Mutations in a minibinder directed at the DNA repair protein RadC

The binder covered a largely helical surface of bacterial RadC, where hydrophobic side chains lay among charged ones and bordering loops. The 89-residue minibinder met this surface with two helices and a short stretch of loop.

Target sequence: MKRFEDYGDLKDTDILKKILKKDYKEEILLKTLEKIYLNFPEISFDILDQLEEEDKNLLFSIFQFYERIKEKEKRIRSPKDVFSLLKDIEKRRQENFIVISLDSSMKIIQKRTVFIGTLNTTFVHPREVFADPIVDRACGIIVAHNHPSSNVEPSSEDDLVTSRLVDAGKILGIEVYDHIILSKDSYYSYKEKKPEFFR

Starting binder sequence: STLLENIFLLPPEDLGPNRRPYEKLLKFQEYLKEEARKQEKEAKTPEEKRRAYENQRGDVAALVRAFRKLGVTVYVREPDGTVKVYEPQ

Predicted complex (target, then binder):
């Protein structure tokens, strides 16, 4: 049995009833939801004024905490942030090659799986890596892939892919900030271990 | 010549915020052309030639997709002489 209830099939008013401490008439829940829908993510006490004070504080705190979490998840400051972002990928049985487009503030514009399968320079090609980041107006990118083995050491093909993408990035003015290799509970950062690739 | 040399672009009169991405895609197109010419020149066996051709098809598809997202109409002249038209996305 799972530890939390899956709310996918519930009405939003039913979900709200599960969160709030007090009982409310359906009309009040609907009015509150309408104000939330119209104003999200800018939620203030004023838009929750149909609720008792305890529930206003509860929802306001939940929304503020959610925004803080979302803000942290959207910005990359270190290889550890990439590792945390891509936890779902590290255990996959096939290699997945991921491209993360970043703005000038290192905020994530978009994350894309570019290729699934045995990596080489034929399949991980600059056309598949850079076309979308150009449209995104990315300042730079981070690339990542997993090793289904427990070994995060780069292969010779990983080195060739990295060199080719860095060179293309220099020509295009879209910096390749790092290449991260992931496995279960560990990672390898080219920027940390082989900084000469990025000169 | 490579397949990439048979791509023709009709951008809108005013690209607006898409001007800089468009200029980068033009630069990227030139990069891909140079790589394709090199690969084609170095291909000796029928397998290598087929691989070079298929790679060029991939390059064309990626460029068409990207230019269309910027509001550009793309014309591609196929080897049989027909011209395919790809409207902006």
């Amino acid at each position: 049995m799972k530890r939390f209830e899956d709310y996918g099939d519930l009405k939003d008013t039913d979900i709200l009833k599960k969160i709030l401490k007090k009982d409310y008439k359906e009309e009040i829940l609907l009015k509150t939801l309408e104000k939330i829908y119209l104003n999200f993510p800018e939620i203030s006490f004023d838009i929750l004024d149909q609720l008792e004070e305890e529930d206003k504080n509860l929802l306001f705190s939940i929304f503020q905490f959610y925004e803080r979490i979302k803000e942290k998840e959207k910005r990359i400051r270190s290889p550890k942030d990439v590792f945390s972002l891509l936890k779902d990928i590290e255990k996959r049985r096939q290699e997945n090659f991921i491209v993360i487009s970043l703005d000038s503030s290192m905020k994530i514009i978009q994350k894309r799986t570019v290729f699934i399968g045995t990596l080489n320079t034929t399949f991980v090609h600059p056309r598949e890596v850079f076309a979308d980041p150009i449209v995104d107006r990315a300042c730079g990118i981070i690339v990542a892939h997993n090793h289904p083995s427990s070994n995060v050491e780069p292969s010779s093909e990983d080195d060739l892919v990295t060199s080719r993408l860095v060179d293309a990035g220099k020509i295009l003015g879209i910096e390749v900030y790092d290449h991260i290799i992931l496995s279960k509970d560990s990672y390898y950062s080219y920027k940390e271990k082989k900084p000469e690739f990025f000169r | 010549s490579t397949l990439l040399e048979n791509i023709f672009l009709l951008p809108p009169e005013d690209l607006g915020p898409n001007r800089r991405p468009y200029e980068k895609l033009l630069k990227f197109q030139e990069y891909l052309k140079e790589e394709a010419r090199k690969q084609e020149k170095e291909a000796k066996t029928p397998e290598e030639k087929r691989r070079a051709y298929e790679n060029q098809r991939g390059d064309v598809a990626a460029l068409v997709r990207a230019f269309r997202k910027l509001g550009v109409t793309v014309y591609v002249r196929e080897p049989d002489g027909t011209v395919k038209v790809y409207e902006p996305q």

All structures and effects were computed by comparing predicted interfaces, and none was measured. Each trial mutated the reference, meaning the best design up to that point. Mutations always refer to the binder, and target residues are identified as such.

Trial 1 combined N55Q and A62Y in helix 2, where Asn55 grazed target Arg127 and Ala62 packed against it. Computed binding fell sharply, and no reliable pose was obtained. A tyrosine may have been too large for the space beside the arginine, although the mutations were not separated.

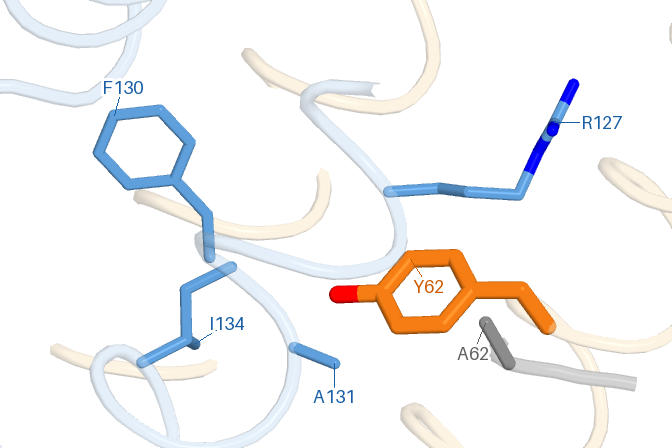
A62Y near target Arg127, Phe130, Ala131 and Ile134, with the old side chain in gray, the new one in orange and target residues in blue. The close-ups each come from a single predicted structure, whose polar contacts are dashed; the text follows the consensus of the predictions, so the two can differ.

Trial 2 introduced R65Q and L70M, also in helix 2. Arg65 had formed a salt bridge with target Asp132, and Leu70 had packed on target Val135. The pair was strongly disfavored by the calculation. Met70 still reached Val135, but neutral Gln65 made no stable contact, and binder Pro21 left target Ile134. Both the missing charge and the altered packing could have contributed.

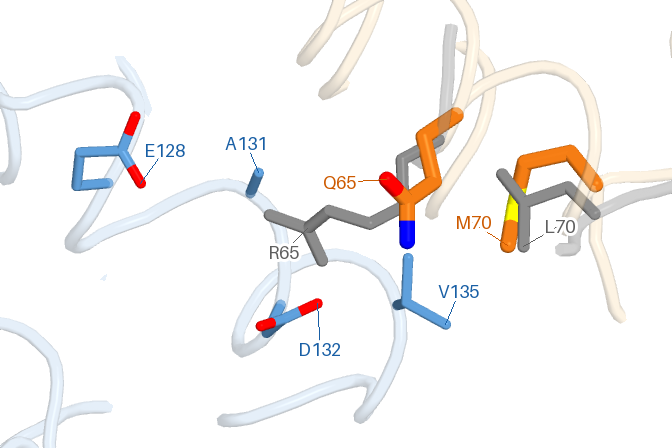
L70M and R65Q with target Glu128, Ala131, Asp132 and Val135.

Trial 3 tested N55E alone, at the position that lightly touched target Arg127. The mutation was predicted to be tolerated, with essentially no change, and the reference was kept. Glu55 formed a salt bridge with Arg127. Because binder Asp59 already paired with that arginine, another acid may have had little to add.

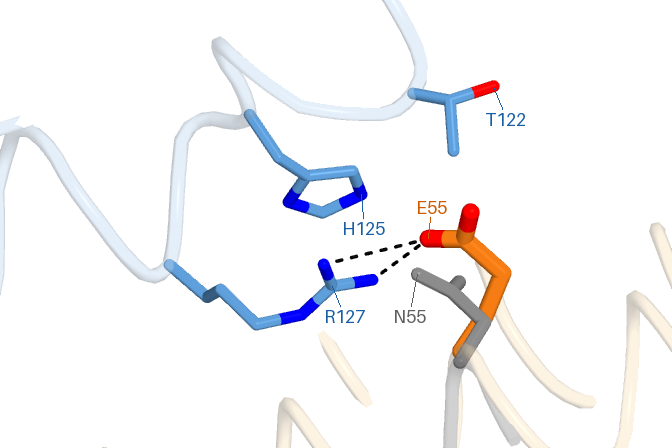
N55E with target Thr122, His125 and Arg127.

Trial 4 paired F28E in helix 1 with A66L in helix 2. Phe28 had packed against target Pro126, Arg127, Phe130, Ala131, Ile134 and Leu172, whereas Ala66 only brushed target Ala131 and Val135. The variant was predicted to bind far more weakly and could not be placed with confidence. Burying a carboxylate in this mostly nonpolar patch would be costly, and Leu66 may have added crowding.

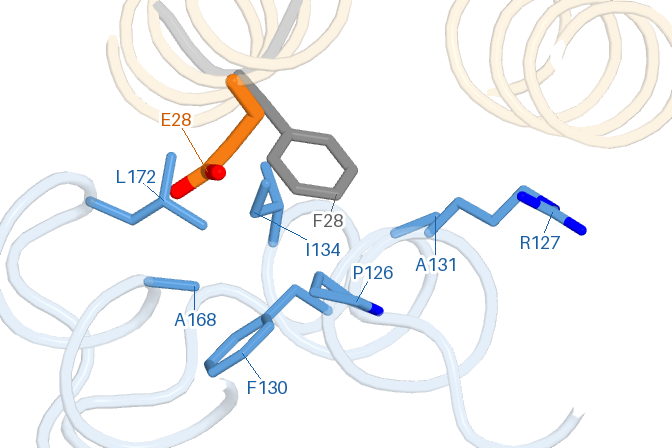
F28E, superposed on the reference pose, with target Pro126, Phe130, Ala131, Ile134 and Leu172.

In trial 5, K27M replaced a helix 1 lysine that hydrogen-bonded to the backbone of target Ile171, and L70W replaced the leucine on target Val135. Computed binding dropped steeply. Met27 packed on target Leu172 and Trp70 on target Val135 and Arg137, while binder Pro21 again lost target Ile134. The recurrence suggested that replacing Leu70 disturbed the neighboring packing.

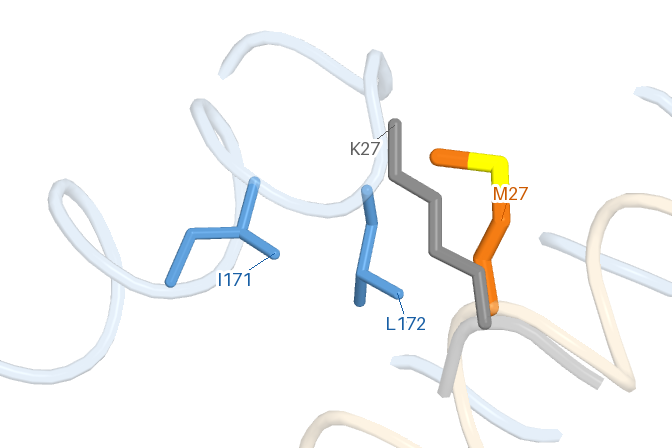
K27M with target Ile171 and Leu172.

Trial 6 combined Y31D and R65K. Tyr31, in helix 1, had rested on target Pro126, Ala168 and Ile171, and Arg65 had paired with target Asp132. These mutations were predicted to be highly damaging. Lys65 preserved the salt bridge, but Asp31 scarcely reached Ile171. Exchanging a broad ring for a short, charged group on a hydrophobic surface was the likelier cause.

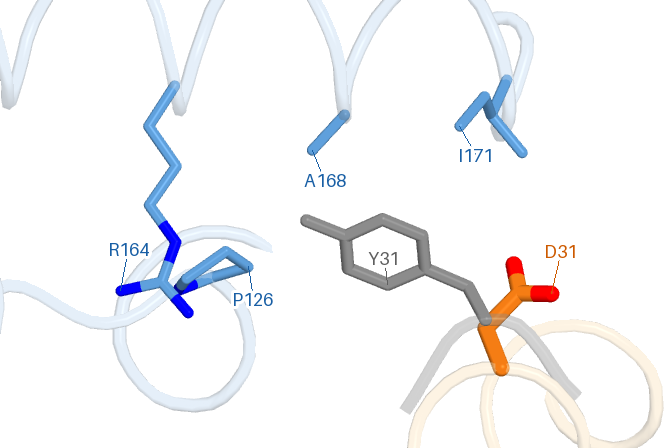
Y31D with target Pro126, Arg164, Ala168 and Ile171.

Trial 7 made the single mutation P21M in helix 1, where the proline packed on target Ile134 and Arg137. The calculation strongly disfavored it. Met21 retained only the Arg137 contact. The compact proline ring probably fitted against Ile134 in a way that a long, flexible chain could not, and it may also have shaped the start of the helix.

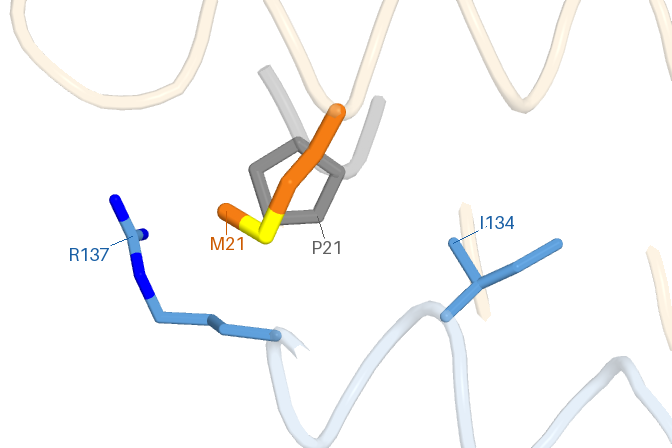
P21M with target Ile134 and Arg137.

In trial 8, E35R reversed the charge of a helix 1 residue that formed a salt bridge with target Arg164. Computed binding went down. Arg35 lay close to Arg164, presumably turning attraction into repulsion, and a new hydrogen bond from binder Asn55 to target His125 did not compensate.

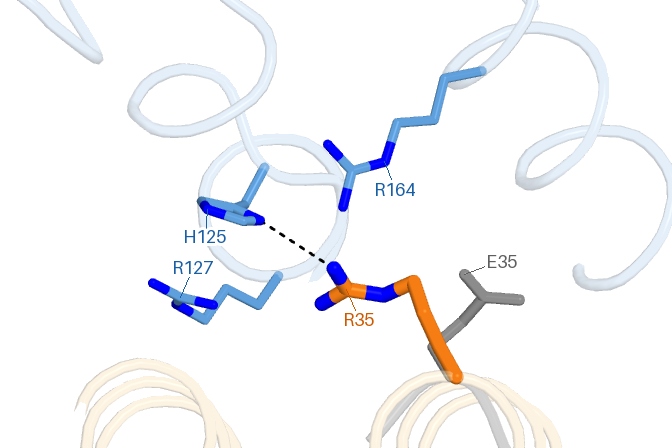
E35R with target His125, Arg127 and Arg164.

Trial 9 shortened two helix 1 residues through L25G and Y31A. Leu25 had packed on target Ile134, and Tyr31 on target Pro126, Ala168 and Ile171. Much weaker binding was predicted. Gly25 hardly met Ile134, Ala31 kept only Ile171, and binder Leu32 lost its packing on target Arg127. The result again pointed to a need for the ring at position 31, though glycine could also have destabilized the helix.

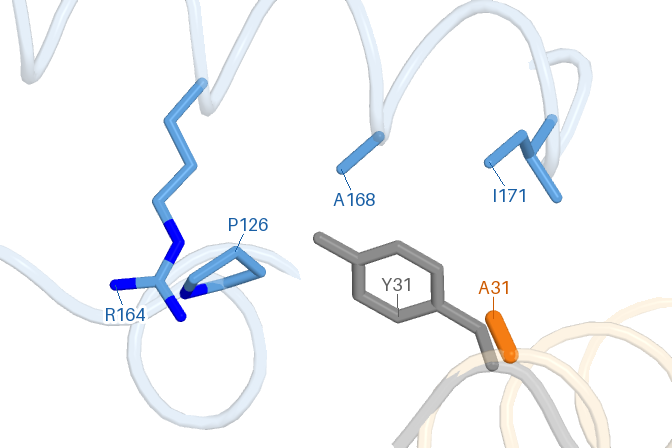
Y31A with target Pro126, Arg164, Ala168 and Ile171.

Trial 10 joined N18A, at a helix 1 residue hydrogen-bonded to target Arg137, with L70Y, at the contact with target Val135. The combination was predicted to be severely damaging, and its pose was uncertain. Alanine could not supply the side-chain hydrogen bond and tyrosine may have been too bulky, but their shares of the effect were unresolved.

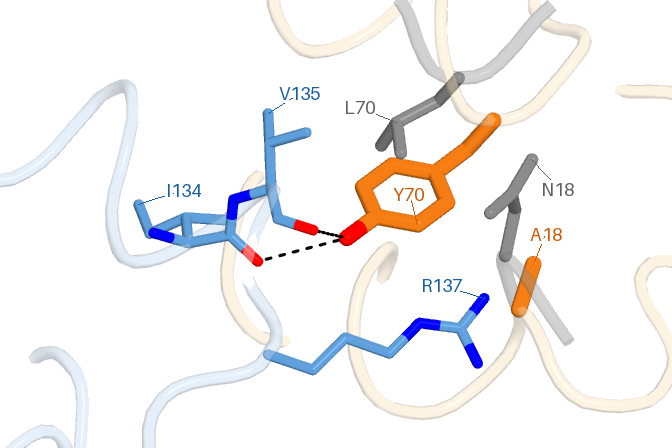
L70Y and N18A with target Ile134, Val135 and Arg137.

Trial 11 introduced L25A and K27L, replacing the leucine on target Ile134 and the lysine bonded to the backbone of target Ile171. Computed binding went up, and the variant became the reference. Ala25 only skimmed Ile134, and Leu27 lightly touched Ile171 and target Leu172, but binder Lys24 gained packing on target Ile174. Helix 1 may have settled differently against the surface, an effect that could not be assigned to either mutation alone.

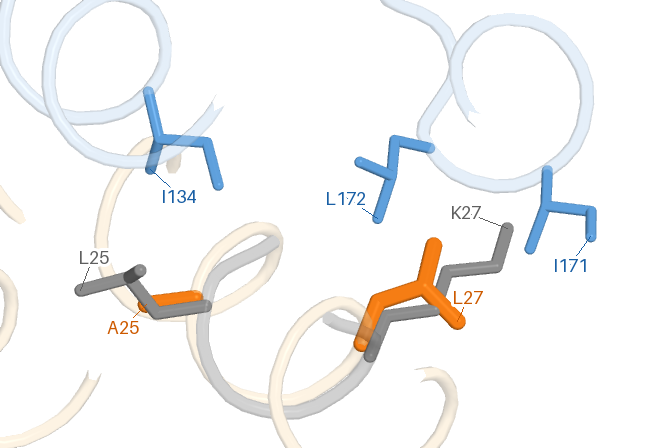
K27L and L25A with target Ile134, Ile171 and Leu172.

Trial 12 added K24W and D59Y to this reference. Lys24, in helix 1, had packed on target Ile134 and Ile174 and hydrogen-bonded to the backbone of target Leu172 and Gly173. Asp59, in helix 2, had formed a salt bridge with target Arg127. Computed binding declined greatly, and no dependable pose emerged. Large aromatic rings were probably poor substitutes for charged groups with such specific partners.

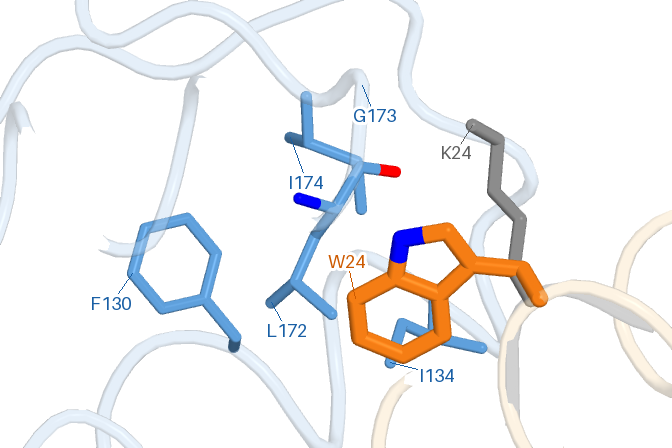
K24W, superposed on the reference pose, with target Phe130, Ile134, Leu172, Gly173 and Ile174.

Trial 13 tested F28L, at the phenylalanine that spanned target Pro126, Arg127, Phe130, Ala131, Ile134 and Leu172. The variant was predicted to bind more tightly and was adopted as the reference. Leu28 packed on just Ala131, Ile134 and Leu172, while binder Asn55 gained a backbone hydrogen bond with Arg127. A smaller side chain that remained hydrophobic may have let the binder sit more comfortably, despite covering less of the patch.

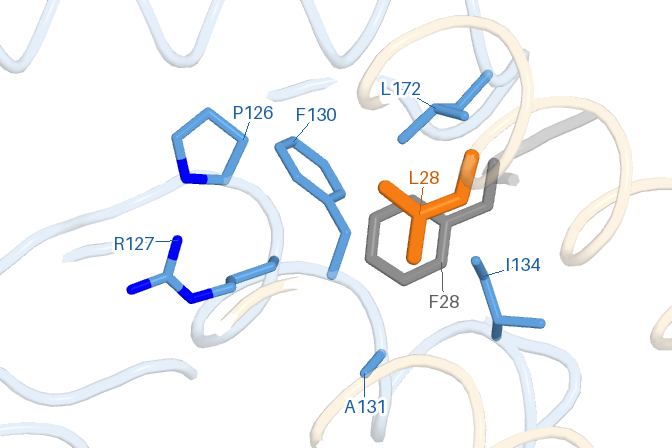
F28L with target Pro126, Arg127, Phe130, Ala131, Ile134 and Leu172.

Trial 14 combined D59E and R65F. Asp59 had packed and formed a salt bridge with target Arg127, and Arg65 in this reference paired with target Glu128. The calculation disfavored the variant by a wide margin. Glu59 kept the Arg127 contacts, whereas Phe65 lay against target Asp132. Binder Lys69 lost its salt bridge to Asp132, and the Asn55 backbone bond disappeared. A nonpolar ring among acidic residues was the more plausible liability, though the longer Glu59 might also have shifted the helix.

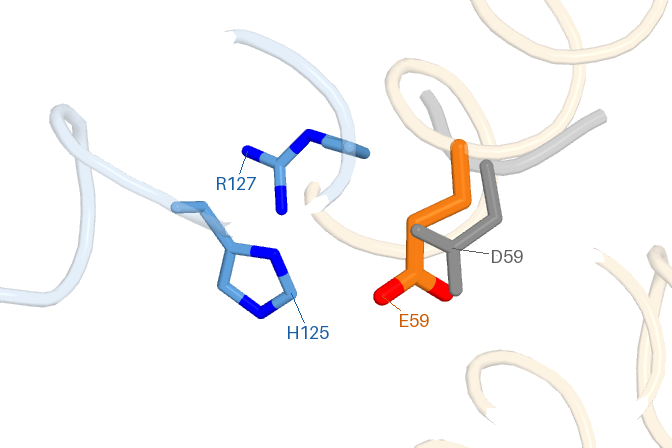
D59E with target His125 and Arg127.

In trial 15, A66F enlarged the residue that sat just within reach of target Ala131 and Val135. Weaker binding was predicted. Phe66 packed on both and on target Ile134, but binder Leu28 moved from Ala131 to target Arg127. The Lys24 bond to target Gly173 and the Glu35 salt bridge to target Arg164 were also lost. The ring appeared to gain its contacts by displacing helix 1.

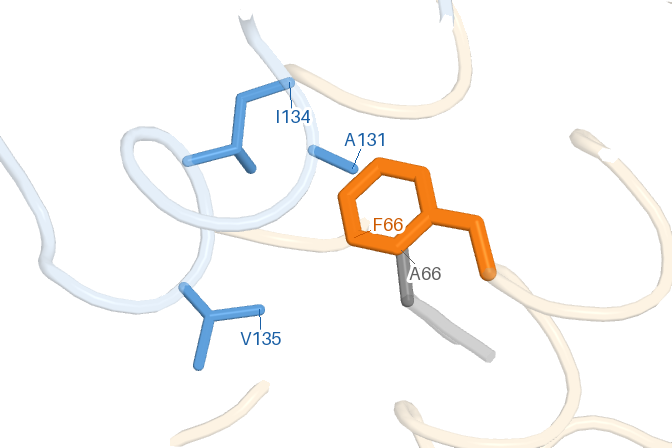
A66F with target Ala131, Ile134 and Val135.

Trial 16 made the mutation A25S, at the alanine that skimmed target Ile134. Computed binding decreased. Ser25 touched Ile134 just as lightly, so the contacts did not explain the result. Serine's polarity or lower helix propensity may have been responsible.

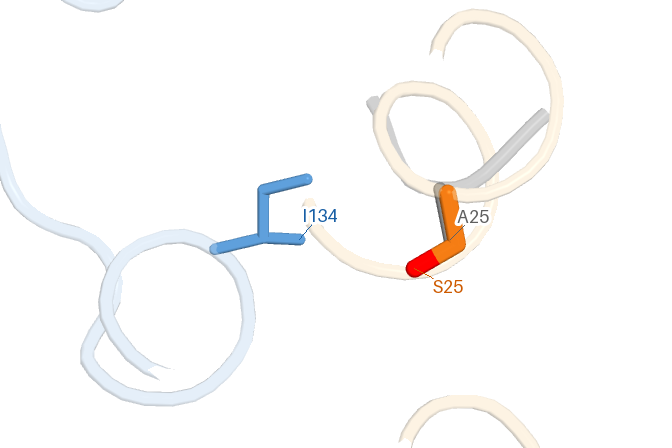
A25S with target Ile134.

Trial 17 paired G58Q and A62V in helix 2, where Gly58 had slight contact with target Arg127 and Ala62 packed on it. The pair was predicted to be advantageous and was carried forward. Gln58 hydrogen-bonded to Arg127 and packed along it, and Val62 maintained packing there. Closer enclosure of the arginine apparently outweighed the loss of the Asn55 backbone bond, the Lys24 bond to target Leu172 and the Arg65 salt bridge to target Glu128. Neither mutation was tested alone.

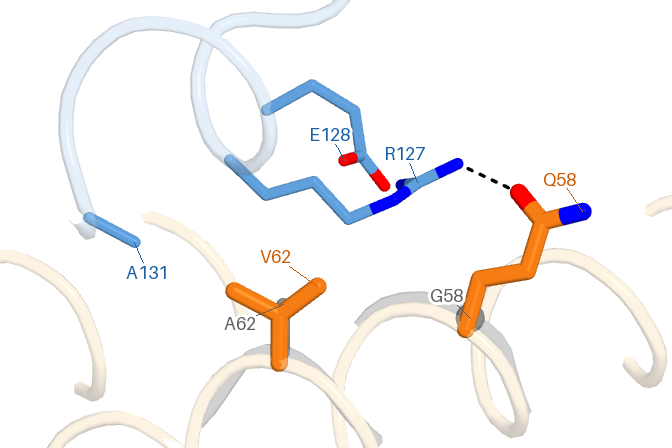
A62V and G58Q with target Arg127, Glu128 and Ala131.

The best design overall carried L25A, K27L, F28L, G58Q and A62V. It had a confidently modelled interface and was predicted to bind far more tightly than the starting design.

Final binder sequence: STLLENIFLLPPEDLGPNRRPYEKALLLQEYLKEEARKQEKEAKTPEEKRRAYENQRQDVAVLVRAFRKLGVTVYVREPDGTVKVYEPQ

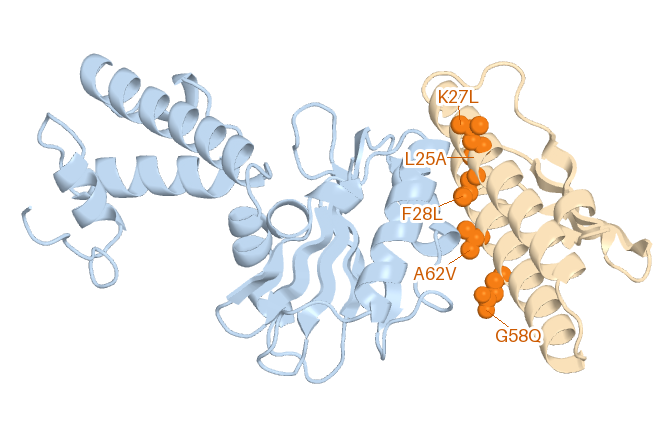
The whole final complex, with the target in pale blue, the binder in pale orange and side chains that differ from the start as orange spheres.

On the hydrophobic surface of RadC, the predictions favored nonpolar side chains of matched size. Binder Leu28 suited target Ala131, Ile134 and Leu172, Pro21 suited target Ile134 and Arg137, and alanine was preferred to serine at position 25 and to phenylalanine at 66. Designs retaining Tyr31 over target Pro126, Ala168 and Ile171, and Leu70 on target Val135, were also favored, although those positions were only mutated in pairs.

Around that surface, the predictions favored complementary polar groups. Target Arg127 was surrounded by acidic Asp59, hydrogen-bonding Asn55 and Gln58, and nonpolar Leu32 and Val62. Binder Glu35 paired with target Arg164, Lys69 with target Asp132, and Lys24 with the backbone of target Gly173, while Asn18 and the Pro17 backbone held target Arg137. The calculation disfavored a positive charge at 35 and a ring at 66. On the weaker evidence of paired mutations, it also disfavored acids at 28 or 31, loss of the basic residue at 65, and aromatic rings at 24, 59, 62 or 70.